Interviewer: A tyrosine sits on a loop of this target, a DUF4397 domain-containing protein from Eubacteriales, and the 89-residue helical minibinder wraps side chains around it.

The target is: MANYSTVYGIVGSVTPFYTTVSDHSCSLLISVNTQTMGQINFVVSPQTFVLEQHTFGQGEPIIGIYDTSVPVPLIYPPQYQAVVLAQNTFGYRAALNYFDEDLLSVDQTMKLNIPSDGSTQVLLVNGQNFAYNPGDHYLFILYMSDSMNPSTEVTPQKIIVFCNSDE

The starting binder is: SEDEAITARVRAEYERLLVQFDAKFAEYDAMMRPLYEQAQEYFRQGDYDNYRATVAEIERKHDAFFGENEAFMDRFFEVATELAARLAQ

Predicted starting complex, target first:
């Protein structure tokens, strides 16, 4: 079971990241200046999911998600493989986790509420609508931090469904 | 317009804070890069006691730096977020 961590920050730079001796690269290095983690680097590969295919530039607020189950060498500045990137102009929060059929995360830290009025977008990674219960999947969720109680229930603005490999 | 004037003031403040931010992170880099290199060498040698001690020193220096600069970081990220929101309109 993969485990993910979310980083919030401001884009510092976007530069090529060379993985071969080629004179071009399909990977980028995005530096992110964070409020409490210092400056970190995200390696952005062709496999990275970028919400709405946004192109990042210096000074933009960004959300980055990486897999904490993957060993990370002690490199300075710290470097992570980006699983998800999203623009964060409006100060959203985000998570990537596995949710069961009742929309409870498997680590039991979060329960999703999906209103019947359609106010939560539920999309596939390709941006098309997902018309079913999104449970029993890894989900990227985008939500506002507005709780005044210790409730773990969240009504997200957006859910991206990461379908299982047999789907 | 008034909105354009406000945006220009927020951008100017952001740029002013960014200069300070770059200077503070240059100090942080100068402090931390040698410690990271030291930890890497201990790990390569299999000297895990000294590796762990060096990582602990990295953590202490990190916490001290961000504790000392908390008000500045809060202000910088507040202004950066406001500017991004205004430019998105």
């Amino acid at each position: 079971m993969a485990n993910y961590s979310t980083v919030y920050g401001i884009v510092g730079s976007v530069t090529p990241f060379y993985t071969t001796v080629s004179d071009h690269s399909c990977s980028l290095l995005i530096s992110v200046n964070t409020q409490t983690m210092g400056q970190i680097n995200f390696v952005v590969s062709p496999q990275t999911f970028v919400l709405e295919q946004h192109t990042f530039g210096q000074g933009e607020p960004i959300i980055g998600i990486y897999d904490t189950s993957v060993p990370v060498p002690l490199i300075y500045p710290p470097q992570y493989q980006a699983v998800v990137l999203a623009q964060n102009t409006f100060g959203y929060r985000a998570a990537l986790n596995y949710f069961d059929e009742d929309l409870l995360s498997v680590d039991q830290t979060m329960k999703l509420n999906i209103p019947s009025d359609g106010s939560t977008q539920v999309l596939l990674v390709n941006g098309q609508n997902f018309a079913y219960n999104p449970g029993d999947h890894y989900l990227f969720i985008l939500y506002m931090s507005d709780s005044m109680n210790p409730s773990t229930e969240v009504t997200p603005q957006k859910i991206i469904v990461f379908c299982n490999s047999d789907e | 317009s008034e909105d354009e004037a406000i945006t220009a003031r927020v951008r100017a403040e952001y740029e002013r804070l960014l200069v300070q931010f770059d200077a503070k992170f240059a100090e942080y880099d100068a402090m931390m890069r040698p410690l990271y290199e030291q930890a890497q060498e201990y790990f390569r040698q299999g000297d895990y006691d000294n590796y762990r001690a060096t990582v602990a020193e990295i953590e202490r220096k990190h916490d001290a730096f961000f504790g000392e600069n908390e008000a500045f970081m809060d202000r910088f990220f507040e202004v950066a977020t406001e500017l991004a929101a205004r430019l998105a309109q």

What else forms the site?

Designer: Besides that target residue, Tyr76, and its neighbours, there is the target's Asn33 to Gln39 stretch and a patch around Ile10 and Pro61. Every structure here, and every gain, loss or tie, is a computational estimate, not a measurement. Each round mutates the template, the best binder so far.

Interviewer: His62, on the second helix, hydrogen-bonds to the backbone of target Thr36 and rests on Met37. Does H62N improve predicted affinity?

Designer: Yes, and it becomes the template. Asn62 only grazes that loop, but binder Tyr14 gains a hydrogen bond to the target's Gly59 backbone, and Tyr28 reaches Gly38. A smaller polar residue may let the helices settle differently.

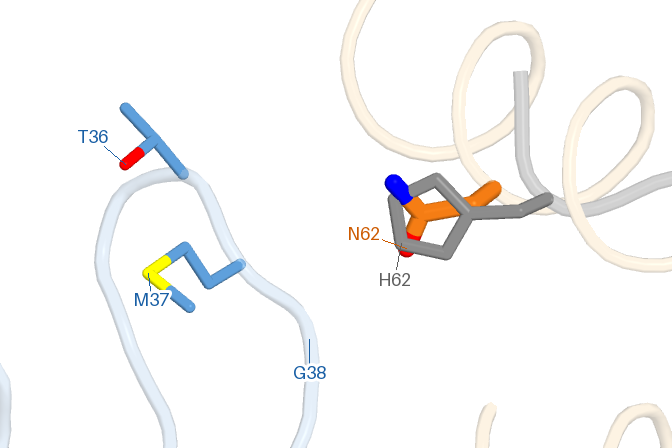
H62N beside target Thr36, Met37 and Gly38, with the old side chain gray, the new one orange and target residues blue. These views use one predicted model apiece and draw its polar contacts as dashes; only those that persist from model to model count as bonds in the text.

Interviewer: Tyr36, on the first helix, lies against target Leu74, Ile75, Tyr76 and Pro78. Is Y36Q predicted to be less sticky?

Designer: Yes, far less, and no reliable pose emerges. Glutamine probably cannot replace a broad ring on this largely hydrophobic loop.

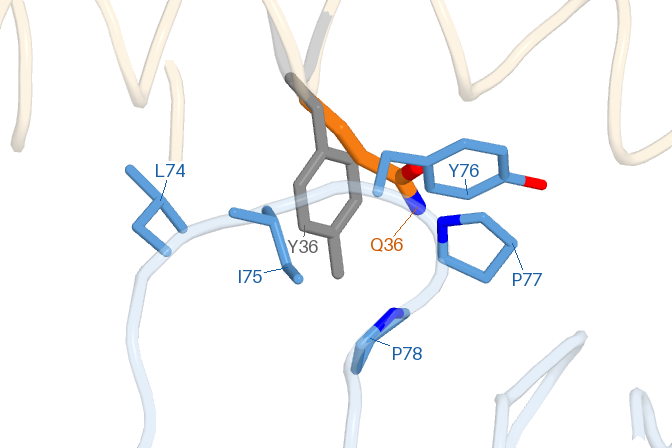
Y36Q overlaid on the template's pose, near target Leu74 to Pro78.

Interviewer: Phe77, on the second helix, covers target Gly9, Ile10 and Gln35. What is the predicted effect of F77V?

Designer: Decline. Valine keeps only Gln35, and seems too short to cover the strand surface that Gly9 leaves open.

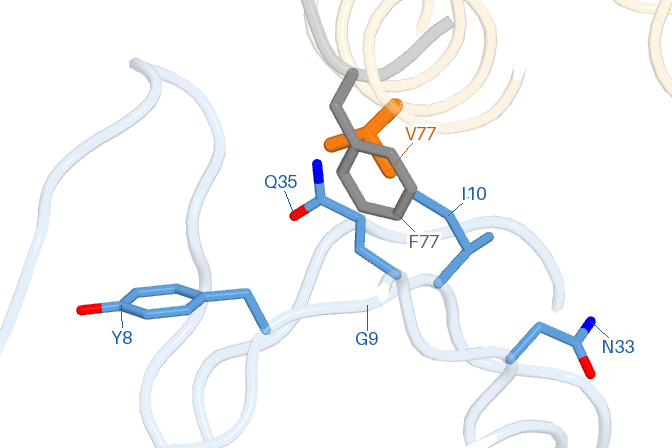
F77V near target Gly9, Ile10 and Gln35.

Interviewer: Back to Tyr36, on the target's Leu74 to Pro78 loop. Does Y36R hold the target more firmly in the model?

Designer: No, much less firmly, with no dependable placement. Arginine is long, but also charged and flexible. As with glutamine, losing the ring is the likely problem.

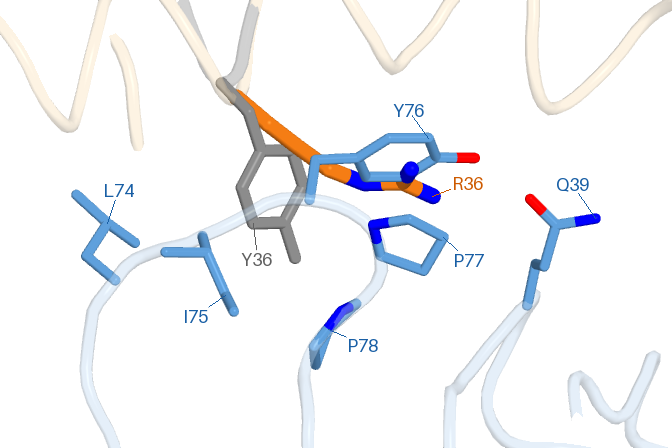
Y36R overlaid on the template's pose, near target Leu74 to Pro78.

Interviewer: Asn62 brushes target Thr36, Met37 and Gly38. Does N62V raise computed affinity?

Designer: No, it falls sharply, and the docking becomes uncertain. Such light contacts hardly explain that, though a branched, nonpolar side chain may sit badly beside exposed backbone.

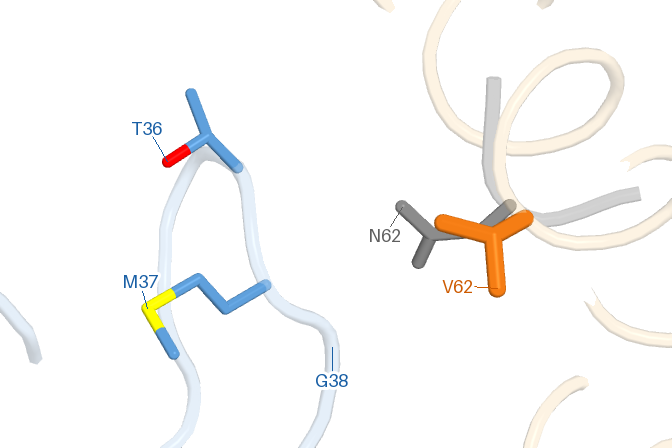
N62V beside target Thr36, Met37 and Gly38.

Interviewer: Phe21 meets target Ile10 and Asn33, Phe25 meets Asn33, Gly38 and Gln39, and Ala84 skims Asn88 and Thr89. Does F21V/F25E/A84T lower predicted stickiness?

Designer: Yes, greatly, leaving no trustworthy pose. Removing two rings and adding a charge plausibly disrupts the packing, but no single mutation can be blamed.

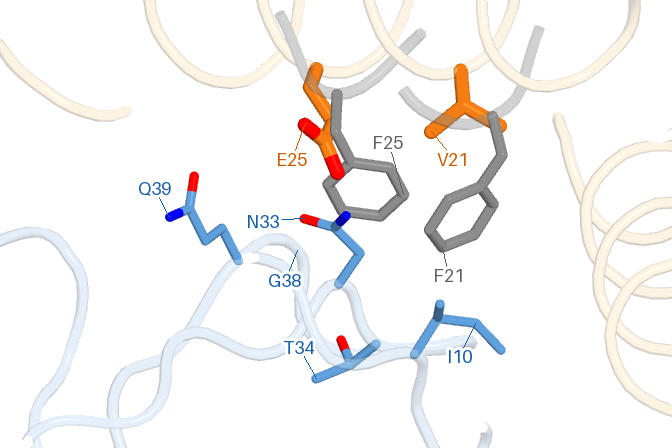
F21V and F25E near target Ile10, Asn33, Gly38 and Gln39.

Interviewer: Leu18, on the first helix, makes no lasting target contact. What is the expected consequence of L18I?

Designer: Essentially none. Isoleucine also stays clear, so the interface probably sees little difference.

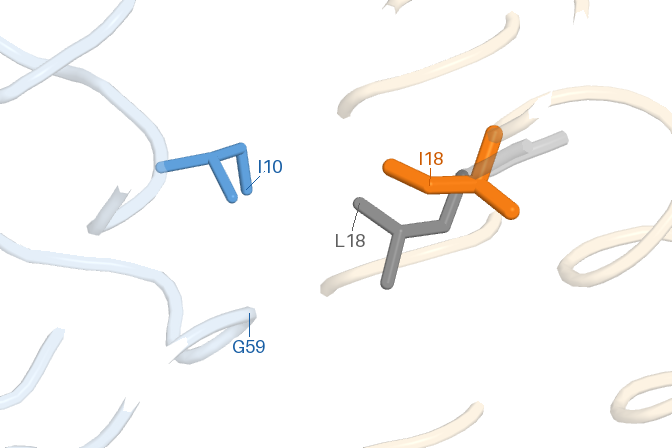
L18I with target Ile10 and Gly59.

Interviewer: Asp74, on the second helix, lightly touches target Gln35. Does D74N tighten the modelled grip?

Designer: No, it is about as firm. Asparagine touches Gln35 just as lightly, suggesting that the charge matters little.

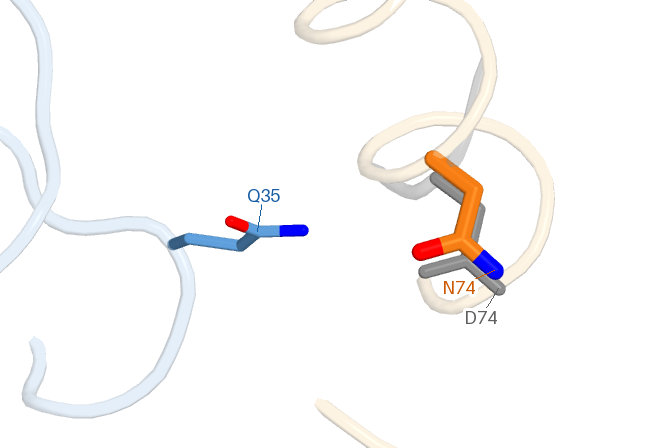
D74N beside target Gln35.

Interviewer: Phe25 rests on target Asn33, Gly38 and Gln39, while Met73 skims Gln35, and Ala84 skims Asn88 and Thr89. Does F25Q/M73F/A84N improve predicted affinity?

Designer: No, it is about equal. Gln25 and Phe73 make only faint contact, and binder Tyr36 loses Leu74 and Ile75. Asn84, however, hydrogen-bonds to the target's Gly59 backbone and meets Pro61. Gains and losses may cancel.

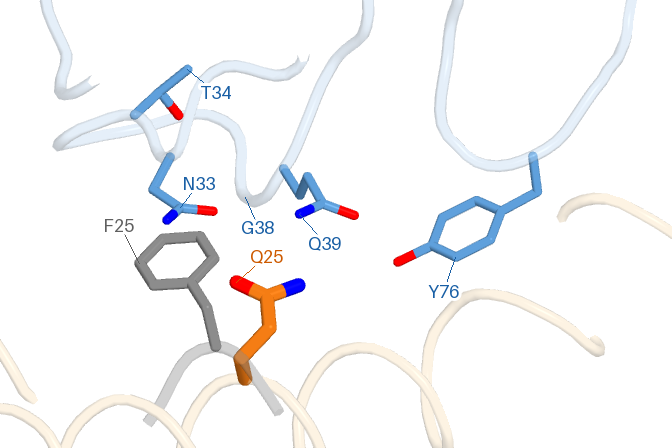
F25Q near target Gly38, Gln39 and Tyr76.

Interviewer: Phe66, on the second helix, lies along target Gln35 to Gly38. Is F66Y expected to be less sticky?

Designer: No, about equally sticky. Tyrosine keeps that packing and adds a hydrogen bond to the Gly38 backbone, but binder Phe25 loses Asn33 and Gly38, perhaps offsetting it.

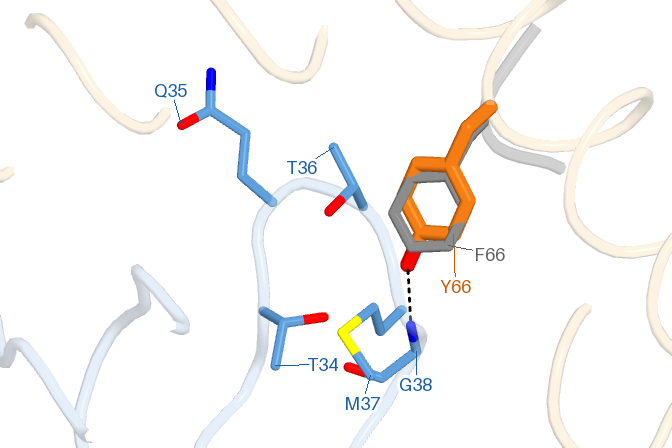
F66Y along target Gln35 to Gly38.

Interviewer: Back to Phe77, over target Gly9, Ile10 and Gln35. A verdict on the prediction on F77N?

Designer: Decline, and a steep one, with no credible pose. A small amide presumably leaves that surface uncovered.

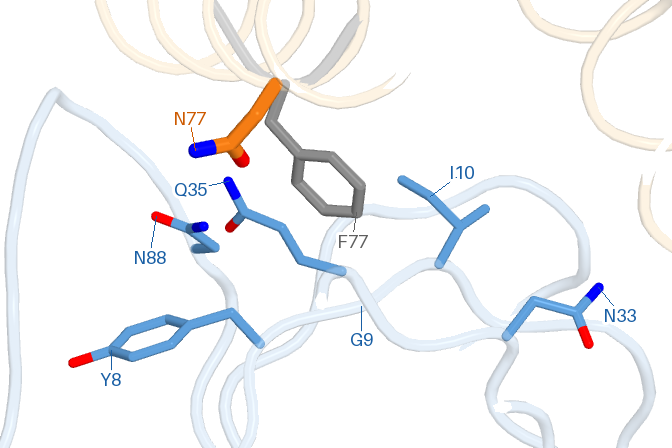
F77N overlaid on the template's pose, near target Gly9, Ile10 and Gln35.

Interviewer: With the same ring and the same neighbours, does F77L bind more firmly in the model?

Designer: No, far less firmly, and again the placement is unreliable. Hydrophobicity alone seems insufficient, which points to the flat ring. The contacts don't explain why leucine fares worse than valine.

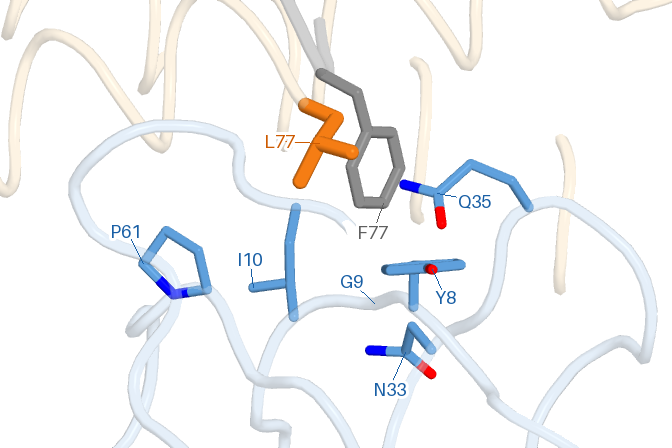
F77L near target Gly9, Ile10 and Gln35.

Interviewer: Phe21, Phe25 and Phe77 together cover target Gly9, Ile10, Asn33, Gln35, Gly38 and Gln39. Does F21W/F25I/F77H give better computed affinity?

Designer: No, poorer. Trp21 hydrogen-bonds to Asn33 but leaves Ile10, and Ile25 keeps only Gln39. His77 retains the old contacts and adds Thr34. A more polar ring may suit Ile10 less, but the effects cannot be separated.

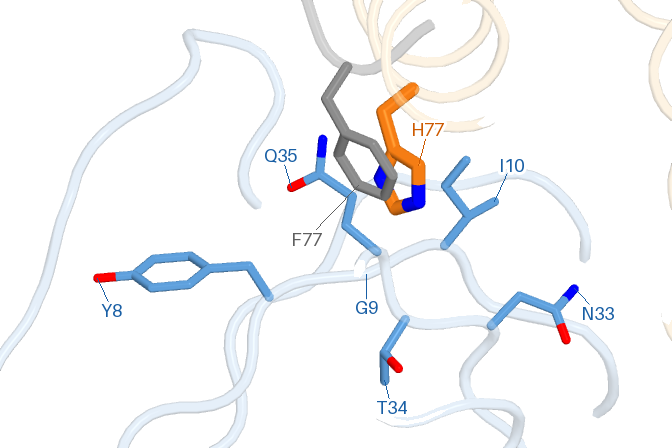
F77H near target Gly9, Ile10, Thr34 and Gln35.

Interviewer: Asp22 and Phe43, on the first helix, and Glu78, on the second, have no steady target contact. Does D22N/F43Y/E78D reduce predicted stickiness?

Designer: No, it becomes far stickier, and this is the new template. Asn22 and Tyr43 stay clear, Asp78 grazes target Phe90, and binder Thr81 gains Asn88. Those small shifts don't account for so large a gain, and no mutation can be singled out.

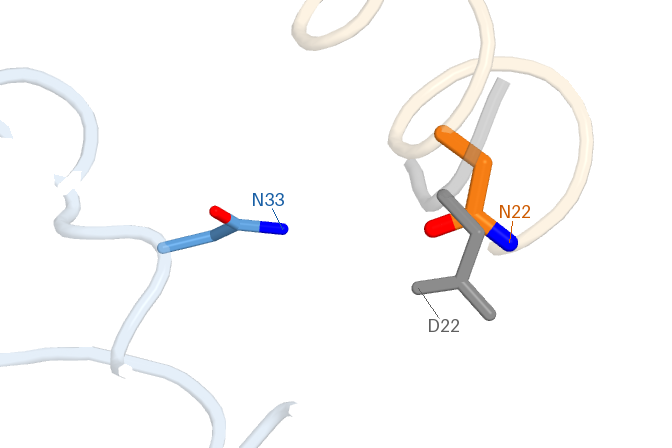
D22N with target Asn33.

Interviewer: Asn62 brushes target Thr36 to Gly38, Thr81 sits on Pro61, Asn88 and Phe90, and Ala85 meets Phe90. What is the modelled consequence of N62Y/T81S/A85M?

Designer: A decline. Tyr62 hydrogen-bonds to the Thr36 backbone and rests on Met37, and Met85 keeps Phe90, but Ser81 only skims Phe90 and Gly91. Losing threonine's methyl group may cost packing, though either other mutation could contribute.

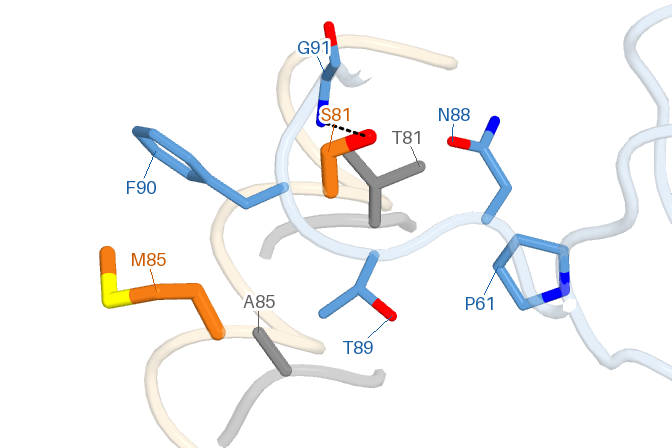
T81S and A85M near target Pro61, Asn88, Phe90 and Gly91.

Interviewer: Phe66 still spans target Gln35 to Gly38. Is F66N predicted to hold on more firmly?

Designer: No, about as firmly. Asparagine packs only against Thr36, but hydrogen-bonds to the backbone of Thr36 and Gly38. This loop apparently accepts polar bonds in place of a ring.

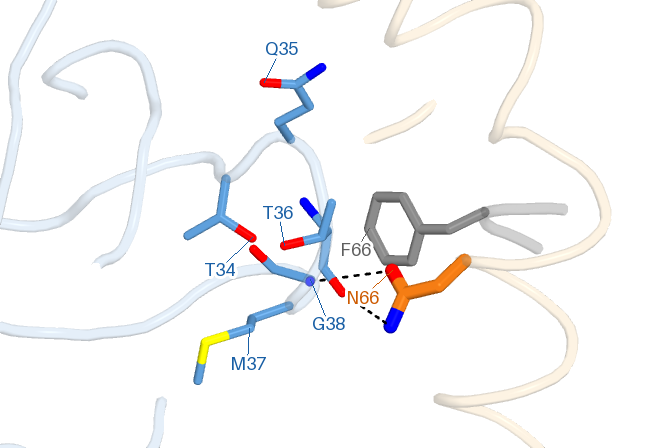
F66N beside target Thr36 and Gly38.

Interviewer: Phe25 contacts target Asn33, Gly38 and Gln39. Does F25I alone improve predicted affinity?

Designer: Yes, and it becomes the template. Isoleucine keeps Asn33 and Gly38, while binder Tyr28 gains Met37 and Phe77 gains Thr34, although Tyr14 loses its bond to Gly59. A compact hydrophobe may let its neighbours settle closer, a benefit that the accompanying mutations could have masked earlier.

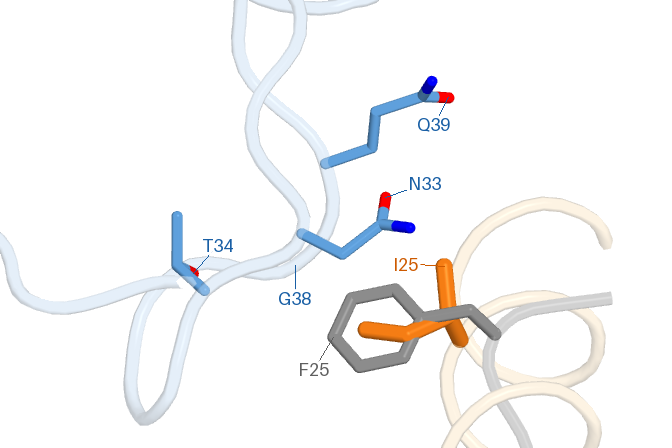
F25I near target Asn33, Gly38 and Gln39.

Interviewer: Which design comes out best overall?

Designer: The one carrying D22N/F25I/F43Y/H62N/E78D. It has a confidently modelled interface and is predicted to bind far better than the start.

Its sequence is: SEDEAITARVRAEYERLLVQFNAKIAEYDAMMRPLYEQAQEYYRQGDYDNYRATVAEIERKNDAFFGENEAFMDRFFDVATELAARLAQ

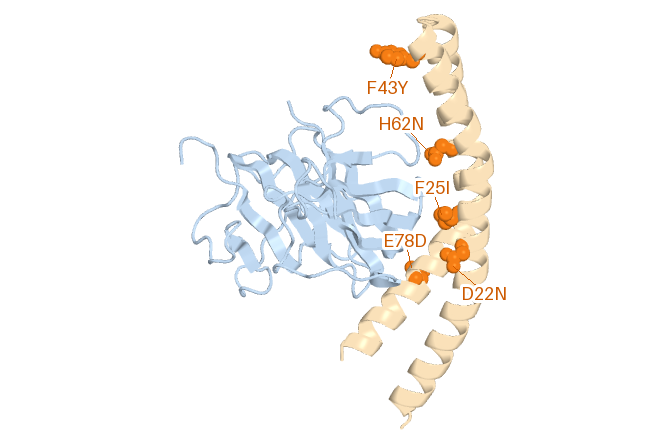
The final complex, with the target pale blue, the binder pale orange and side chains that differ from the start as orange spheres.

Interviewer: So what does this target want from a binder?

Designer: The predictions favor two aromatic anchors: Tyr36 on the target's Leu74 to Pro78 loop, and Phe77 over its Tyr8 to Ile10 strand. Binder Asp29, Met32 and Arg33 surround target Tyr76, with Asp29 supplying a hydrogen bond, and Phe21 covers Ile10 and Asn33, though none of these is tested alone.

Along the target's Asn33 to Gly38 stretch, they favor compact isoleucine at binder position 25 and small, polar asparagine at 62, while 66 accepts a ring or an amide. Thr81 near target Pro61 looks worth keeping, as does the Asn22, Tyr43 and Asp78 set. They disfavor valine at 62, replacing Phe21 and Phe25 together, and trading either anchor for a side chain without a ring.